# Side-chain substitutions in a minibinder against a fungal protein

The starting design was a 77-residue minibinder directed against a fungal ribosomal protein/NADH dehydrogenase domain-containing protein.

Starting design: GRAIEALRNFYQILRFMLPKKPRKELDKVMRELEEKGYFRAKTKSSHRIIFESLDKVAEKNGKSLKPIFWGYSLILQ

Target: MASALRKALPAAVREIRILACQTSEQSAGARNFIQKAYLDVKKANPDLPIMFREAQGTPARAFVRLERGVERQVSLSGAADSAEVEKRIASILPS

Predicted starting complex, target first:
Amino acid sequence: MASALRKALPAAVREIRILACQTSEQSAGARNFIQKAYLDVKKANPDLPIMFREAQGTPARAFVRLERGVERQVSLSGAADSAEVEKRIASILPS
Amino acid sequence: GRAIEALRNFYQILRFMLPKKPRKELDKVMRELEEKGYFRAKTKSSHRIIFESLDKVAEKNGKSLKPIFWGYSLILQ
Repeated sequence: MASALRKALPAAVREIRILACQTSEQSAGARNFIQKAYLDVKKANPDLPIMFREAQGTPARAFVRLERGVERQVSLSGAADSAEVEKRIASILPS
Repeated sequence: GRAIEALRNFYQILRFMLPKKPRKELDKVMRELEEKGYFRAKTKSSHRIIFESLDKVAEKNGKSLKPIFWGYSLILQ
């Protein structure tokens, strides 16, 4: 359950970007993900860029770039912890 | 190019992983690296110095990232 992204992700996934705020409560799950899960996700996906950017005043979000210029996004705002963040990001990955 | 982008992302990841006090140390190290021109030099040795300087802060706080840093092969090979 708390490991939805800690495996080899579909080859069509080319990049993941995460926006979060350093201090806001709405970004707490995203911060928790970086603190607790990022390393394991990278171990399972060493060639997948997972980019992180602090964005002042914006709700936390994830963007997944796929093949052929396709991009999907999901809100991470209000996610309580890393497990919820992983589930939300997994929900926009290709099957 | 990609090595510099990977190094800046490495810094950002560390900033979110570290508690407030080591994060301030990391920010100071980053500022010094920028002032000394390491990001403009674009050589393997300058990239290696950037990585090692930032990773030293991480290692002091139990966050060694060498084996899993996405850009490691771009910088140190």

All structures and binding changes described here came from computational assessment of predicted interfaces, and none was measured.

The binder sat on the target mainly through helix 1. Its Glu5 and Asn9 lay against Met51 of a target strand, and Asn9 also hydrogen-bonded to the backbone of target Ile50 and Phe52. Further along, binder Ile13 met target Ile34 and Tyr38, while binder Phe16 rested among target Gln22, Arg31, Ile34 and Phe52. Binder Met17 and, from helix 4, Ile68 covered target Leu39. Each subsequent design was made from, and compared with, the best so far, termed the parent.

## 1. N9W+W70L

Variant N9W+W70L behaved in the model as a compromised binder and was set aside. It could not be placed reliably on the target. Binder Trp70 had only grazed target Pro46, whereas binder Asn9 had hydrogen-bonded to the target strand. A bulky indole is unlikely to reproduce those bonds, making N9W the more probable cause.

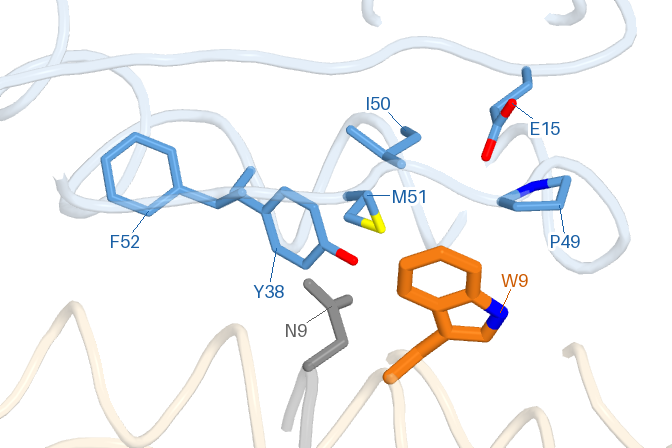
N9W, with the old side chain in gray, the new in orange, and target residues including Ile50, Met51 and Phe52 in blue. In every panel, a dashed line is a polar contact in that particular model; some don't hold up in repeat predictions, and the text doesn't count them.

## 2. Q12T+E59R+L65I

Were the binder to take on Q12T+E59R+L65I, the model indicated, the result would be a large improvement in binding. This design became the parent. Binder Gln12 had skimmed target Phe52, Arg53 and Glu54, whereas the compact, branched Thr12 settled against Phe52. In helix 4, Ile65 reached target Leu39, while Arg59 in helix 3 made no lasting contact.

Binder Phe16 also exchanged target Phe52 for Ala20, binder Ile13 left target Ile34, and binder Arg23 met target Gln22. A better seating of helix 1 may explain the gain, although no substitution was tested alone.

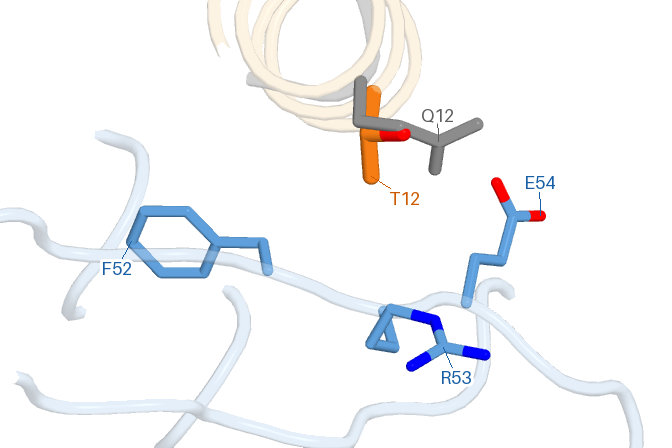
Q12T beside target Phe52, Arg53 and Glu54.

## 3. R2M+T12R

Carrying R2M+T12R, the binder was predicted to bind far less readily, and the parent was kept. Binder position 2 lost only a faint touch on target Pro49. Arg12, however, lay against target Arg53, where like charges probably repelled. The salt bridge from binder Arg15 to target Glu54 disappeared, as did the contacts of binder Phe16 with target Ala20 and Gln22.

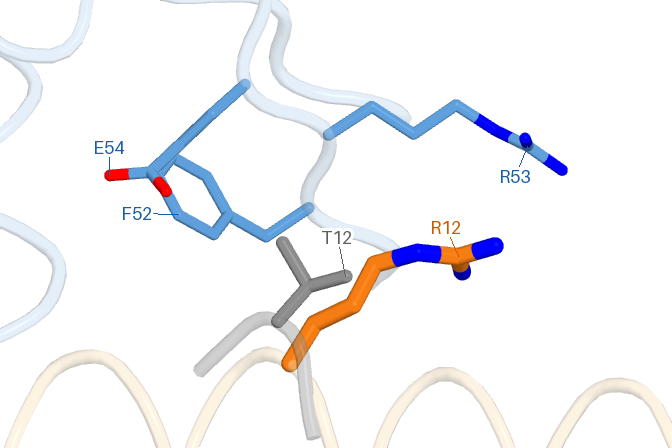
T12R with target Phe52, Arg53 and Glu54.

## 4. R15Q+F16L+I65D

The model suggested that R15Q+F16L+I65D severely hindered recognition of the target, so the parent stood. Binder Gln15 lost arginine's salt bridge to target Glu54 and a backbone hydrogen bond with target Gln22. The smaller Leu16 touched target Arg31, Ile34 and Phe52 but no longer Ala20, Gln22, Gln35 or Glu54, and binder Asp65 left target Leu39. Any of these losses could have contributed.

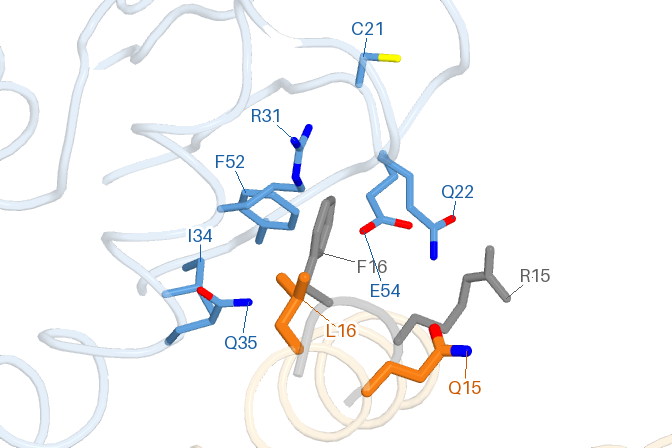
R15Q+F16L among target Gln22, Arg31, Ile34, Phe52 and Glu54.

## 5. R2N+E5F+I13S

Against the parent, the R2N+E5F+I13S variant lost heavily on predicted affinity and was discarded. No dependable binding mode emerged. In the parent, Glu5 had formed a salt bridge with target Arg17, and Ile13 had leaned on target Tyr38 and Phe52. A small, polar serine would cover those rings poorly, though its effect could not be separated from the others.

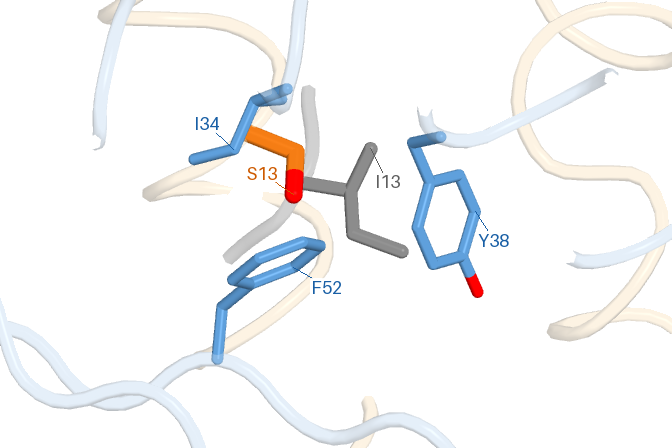
I13S near target Ile34, Tyr38 and Phe52.

## 6. R2Y+N9L+S64D

Given R2Y+N9L+S64D, the variant was expected to fall far short of the parent in binding, and it was dropped. Its position on the target was uncertain. Binder Arg2 and Ser64 had contributed little or no contact, so suspicion fell on N9L: leucine approximates asparagine in size but lacks the amide that bonded to the target backbone.

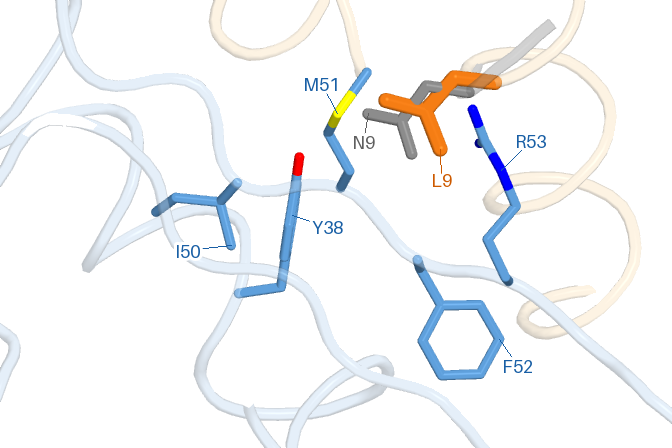
N9L alongside target Ile50, Met51 and Phe52.

## 7. E5A+R15M+I65V

Variant E5A+R15M+I65V behaved as a weaker binder in the prediction and was not retained. Binder Ala5 and Met15 could not form the salt bridges to target Arg17 and Glu54, respectively, although Met15 kept the backbone hydrogen bond with target Gln22. Ala5 and Val65 only brushed target Met51 and Leu39. Lost charge pairing and thinner packing were both plausible causes.

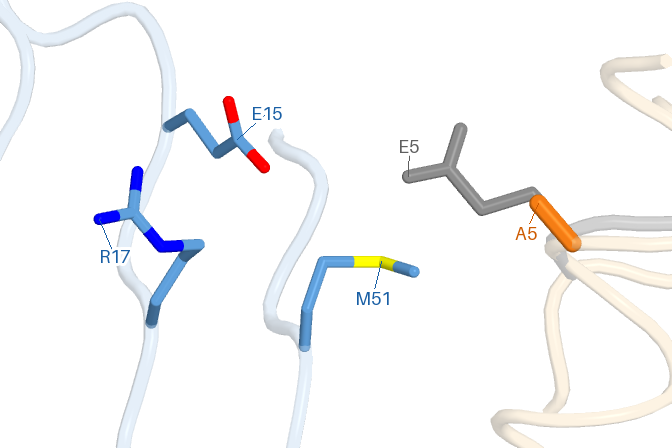
E5A with target Glu15, Arg17 and Met51.

## 8. T12Q+I65L+K66Y

Were the binder to take on T12Q+I65L+K66Y, the computed result would be a large loss of binding. The parent remained. This design, for which no trustworthy complex was obtained, reversed two substitutions from design 2 and so removed the side chains that had engaged target Phe52 and Leu39. That was consistent with a benefit from binder Thr12 or Ile65, although K66Y, at a position without stable contact, confounded the comparison.

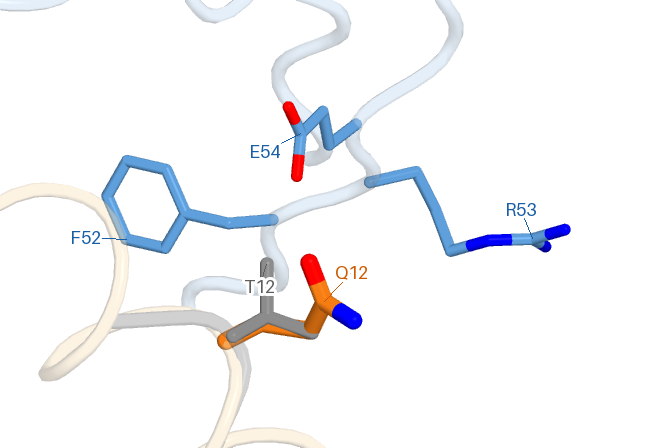
T12Q next to target Phe52, Arg53 and Glu54.

## 9. R2F+E5D+P67Y

With R2F+E5D+P67Y, the binder was predicted to bind about as before, and the parent was kept. Neither new aromatic residue engaged the target steadily. The shorter Asp5 scarcely reached target Met51 and lost the bridge to target Arg17, but also escaped the like charge of target Glu15. These effects may have cancelled, or each may have mattered little.

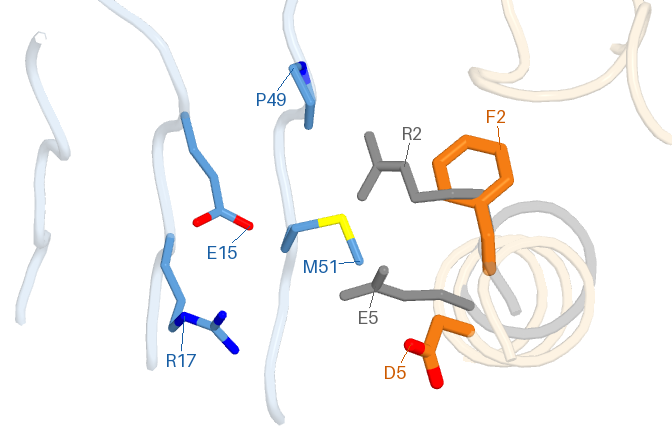
R2F+E5D near target Glu15, Arg17, Pro49 and Met51.

## 10. I13W+R15H+F16K

The model suggested that I13W+R15H+F16K greatly impaired recognition, and the design was abandoned. It had no well-defined bound arrangement, so any explanation rested on the parent's contacts. Binder Trp13 might crowd target Tyr38 and Phe52, the mostly neutral His15 would pair poorly with target Glu54, and Lys16 would bring positive charge toward target Arg31 and the nonpolar Ile34.

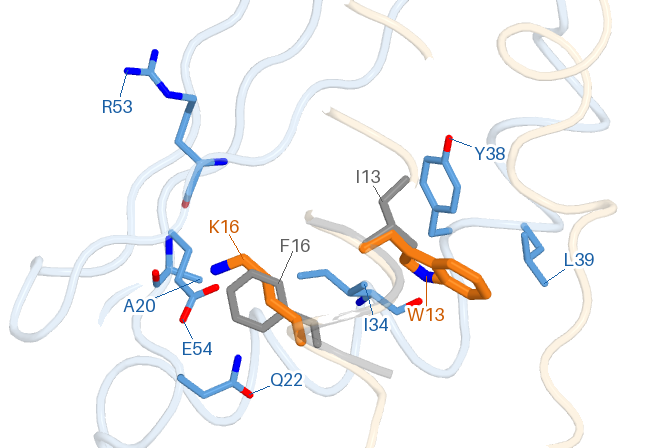
I13W+F16K laid onto the parent's pose, with target Ala20, Gln22, Ile34, Tyr38 and Glu54.

## 11. N9H+M17N

Against the parent, the N9H+M17N variant lost by a wide margin on modelled affinity and went no further. Its placement was unresolved. Histidine can form hydrogen bonds, but its ring probably could not match the geometry of binder Asn9 at the target strand. M17N also put a polar amide where methionine had rested on target Ile34.

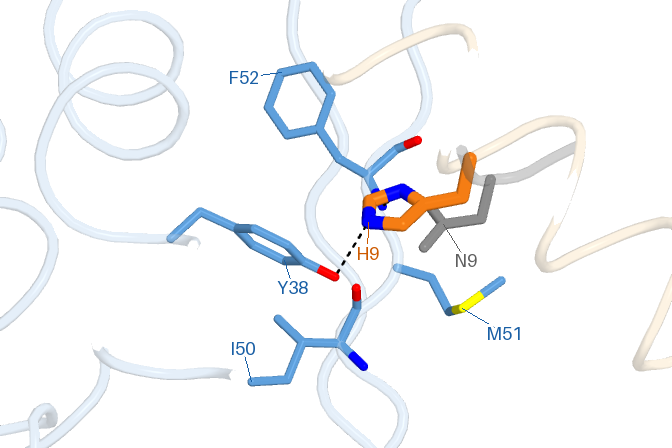
N9H beside target Tyr38, Ile50, Met51 and Phe52.

## 12. W70R+L74G

Given W70R+L74G, the variant was expected to surpass the parent in binding, and it became the new parent. Both positions lay in the binder's C-terminal loop, and neither held a stable target contact before or after. The contacts therefore did not explain the gain.

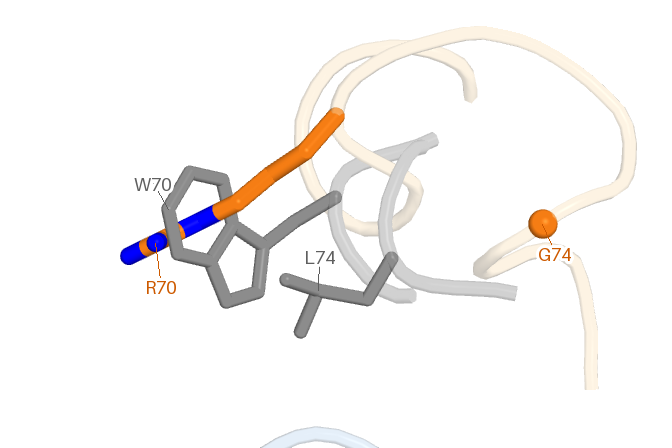
W70R+L74G, with no target residue close enough to be drawn.

## 13. N9S+I13M+R15H

Variant N9S+I13M+R15H behaved computationally as a badly compromised binder and was rejected. The shorter Ser9 still bonded to the backbone of target Phe52 but no longer to Ile50. Binder Met13 preserved contact with target Tyr38 and Phe52, whereas His15 lost the salt bridge to target Glu54. Binder Arg23 also withdrew from target Gln22. The missing polar interactions offered the likeliest explanation.

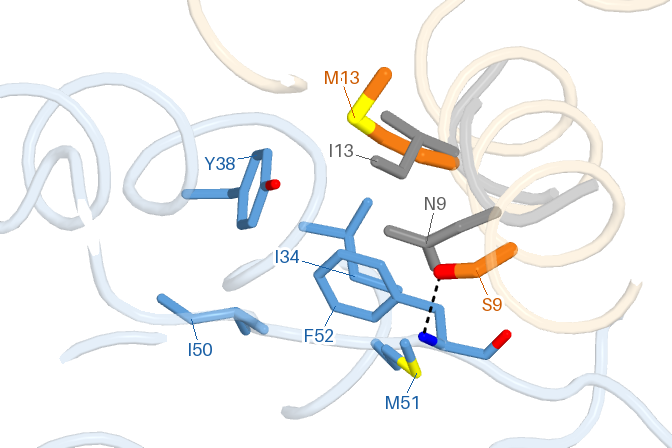
N9S+I13M with target Tyr38, Ile50, Met51 and Phe52.

## 14. K20E+I65A+F69M

Were the binder to take on K20E+I65A+F69M, the predicted result would be improved binding. All three substitutions passed into the new parent, although none of the new residues touched the target persistently. Binder Ala65 gave up target Leu39, Met69 lost phenylalanine's slight touch on target Tyr38, and Glu5 lost its bridge to target Arg17.

In exchange, binder Ile68 gained a backbone hydrogen bond with target Tyr38, and binder Arg70 lay against target Lys42 and Lys43. Less bulk on helix 4 may have let this end of the binder settle differently.

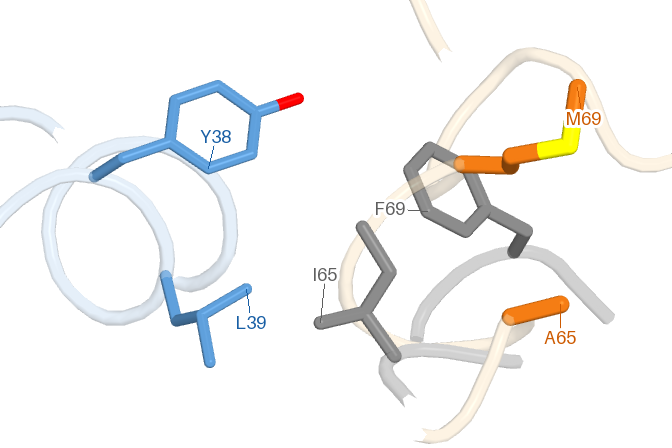
I65A+F69M near target Tyr38 and Leu39.

## 15. R23Q+Y72F

Bearing R23Q+Y72F, the binder was computed to bind much as before, so the parent stayed. Binder Phe72 rested on target Pro49 as tyrosine had, suggesting that the hydroxyl was dispensable. Gln23 in helix 2 lost arginine's hydrogen bond to target Gln22, while binder Glu5 regained target Arg17. These changes were apparently minor or offsetting.

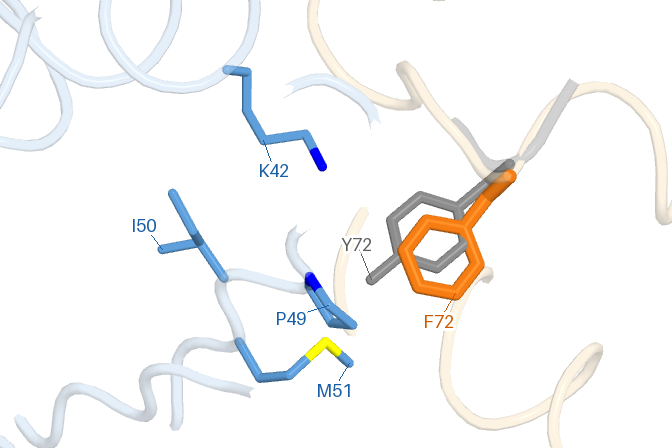
Y72F beside target Lys42, Pro49, Ile50 and Met51.

## 16. F10L+T12S+K42E

The model suggested that F10L+T12S+K42E strongly hindered recognition, and the parent was retained. Binder positions 10 and 42 had no steady target contact in either design, and Ser12 still met target Phe52. However, binder Phe16 moved from target Ala20 back to Phe52, and binder Ile68 lost its bond with target Tyr38. Removing threonine's methyl group, or disturbing the binder's own structure at the other positions, may have shifted helix 1.

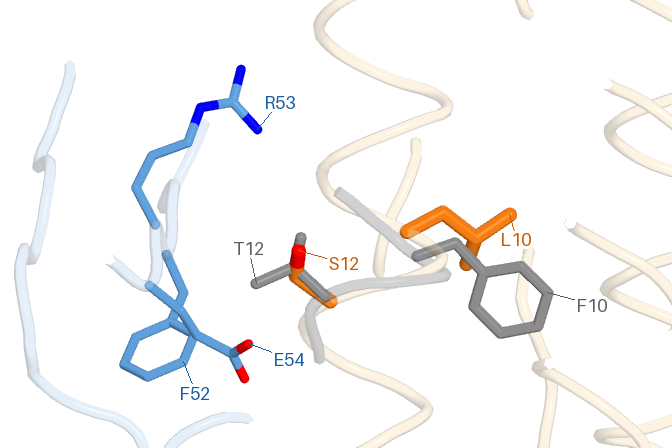
F10L+T12S with target Phe52, Arg53 and Glu54.

## 17. F16Y+I68V

Against the parent, the F16Y+I68V variant lost substantially on predicted affinity and was set aside. Binder Tyr16 hydrogen-bonded to target Glu54 but left target Ala20, Cys21 and Gln22, and binder Arg15 lost its bridge to Glu54. The added hydroxyl may have displaced the ring and competed for that carboxylate. Binder Val68 touched target Tyr38 without the former backbone hydrogen bond, which could also have contributed.

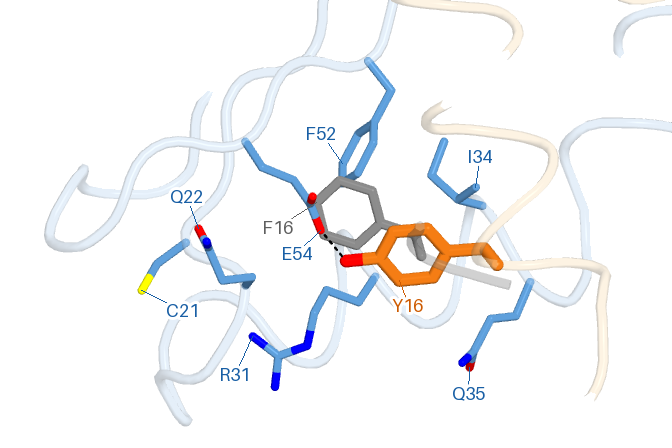
F16Y among target Gln22, Arg31, Ile34, Phe52 and Glu54.

## 18. R15Y+I68R

Given R15Y+I68R, the variant was expected to bind far more weakly than the parent and was not adopted. The model found no convincing complex. Binder Tyr15 lacked the charge to pair with target Glu54, and Arg68 would introduce a long, charged side chain near target Tyr38 and Leu39. Either could have been responsible.

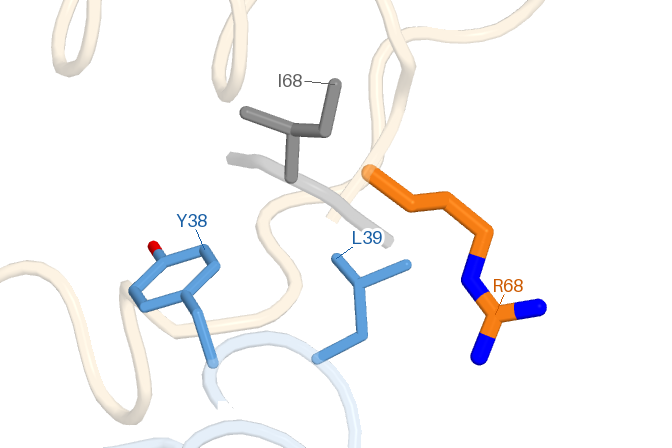
I68R next to target Tyr38 and Leu39.

## The resulting interface

Design 14 was the best overall, with a confidently modelled interface and far better predicted binding than the start, from which it differed by Q12T+K20E+E59R+L65A+F69M+W70R+L74G.

Final design: GRAIEALRNFYTILRFMLPEKPRKELDKVMRELEEKGYFRAKTKSSHRIIFESLDKVARKNGKSAKPIMRGYSGILQ

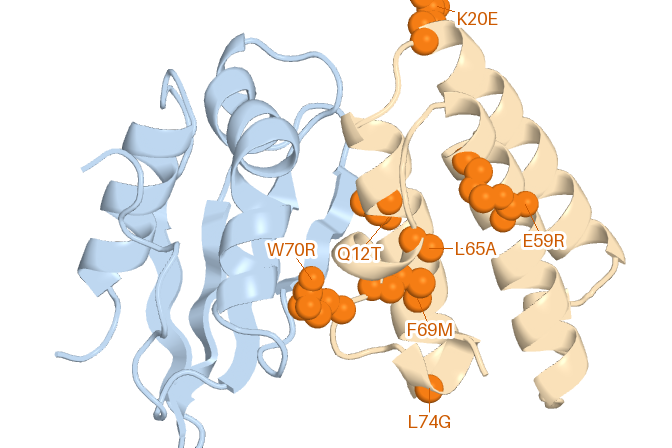
The final complex, with the target in pale blue, the binder in pale orange, and side chains that differ from the start as orange spheres.

Because substitutions always came in groups, preferences at single positions remained inferences. The predictions favored an interface carried by binder helix 1: an asparagine amide at 9 for the backbone of target Ile50 and Phe52, a small, branched threonine at 12 against Phe52, and nonpolar residues at 13 and 17 over target Ile34, Tyr38 and Leu39. They also favored arginine at 15 for target Glu54 and phenylalanine at 16 reaching target Ala20. Binder Ile68, Arg70 and an aromatic residue at 72 supplied a secondary patch, while positions 2, 5, 23 and 65 tolerated some change.

The predictions disfavored replacing binder Asn9, placing positive charge at 12 beside target Arg53, removing the charge at 15, or exchanging Phe16 for a smaller, charged or hydroxyl-bearing side chain.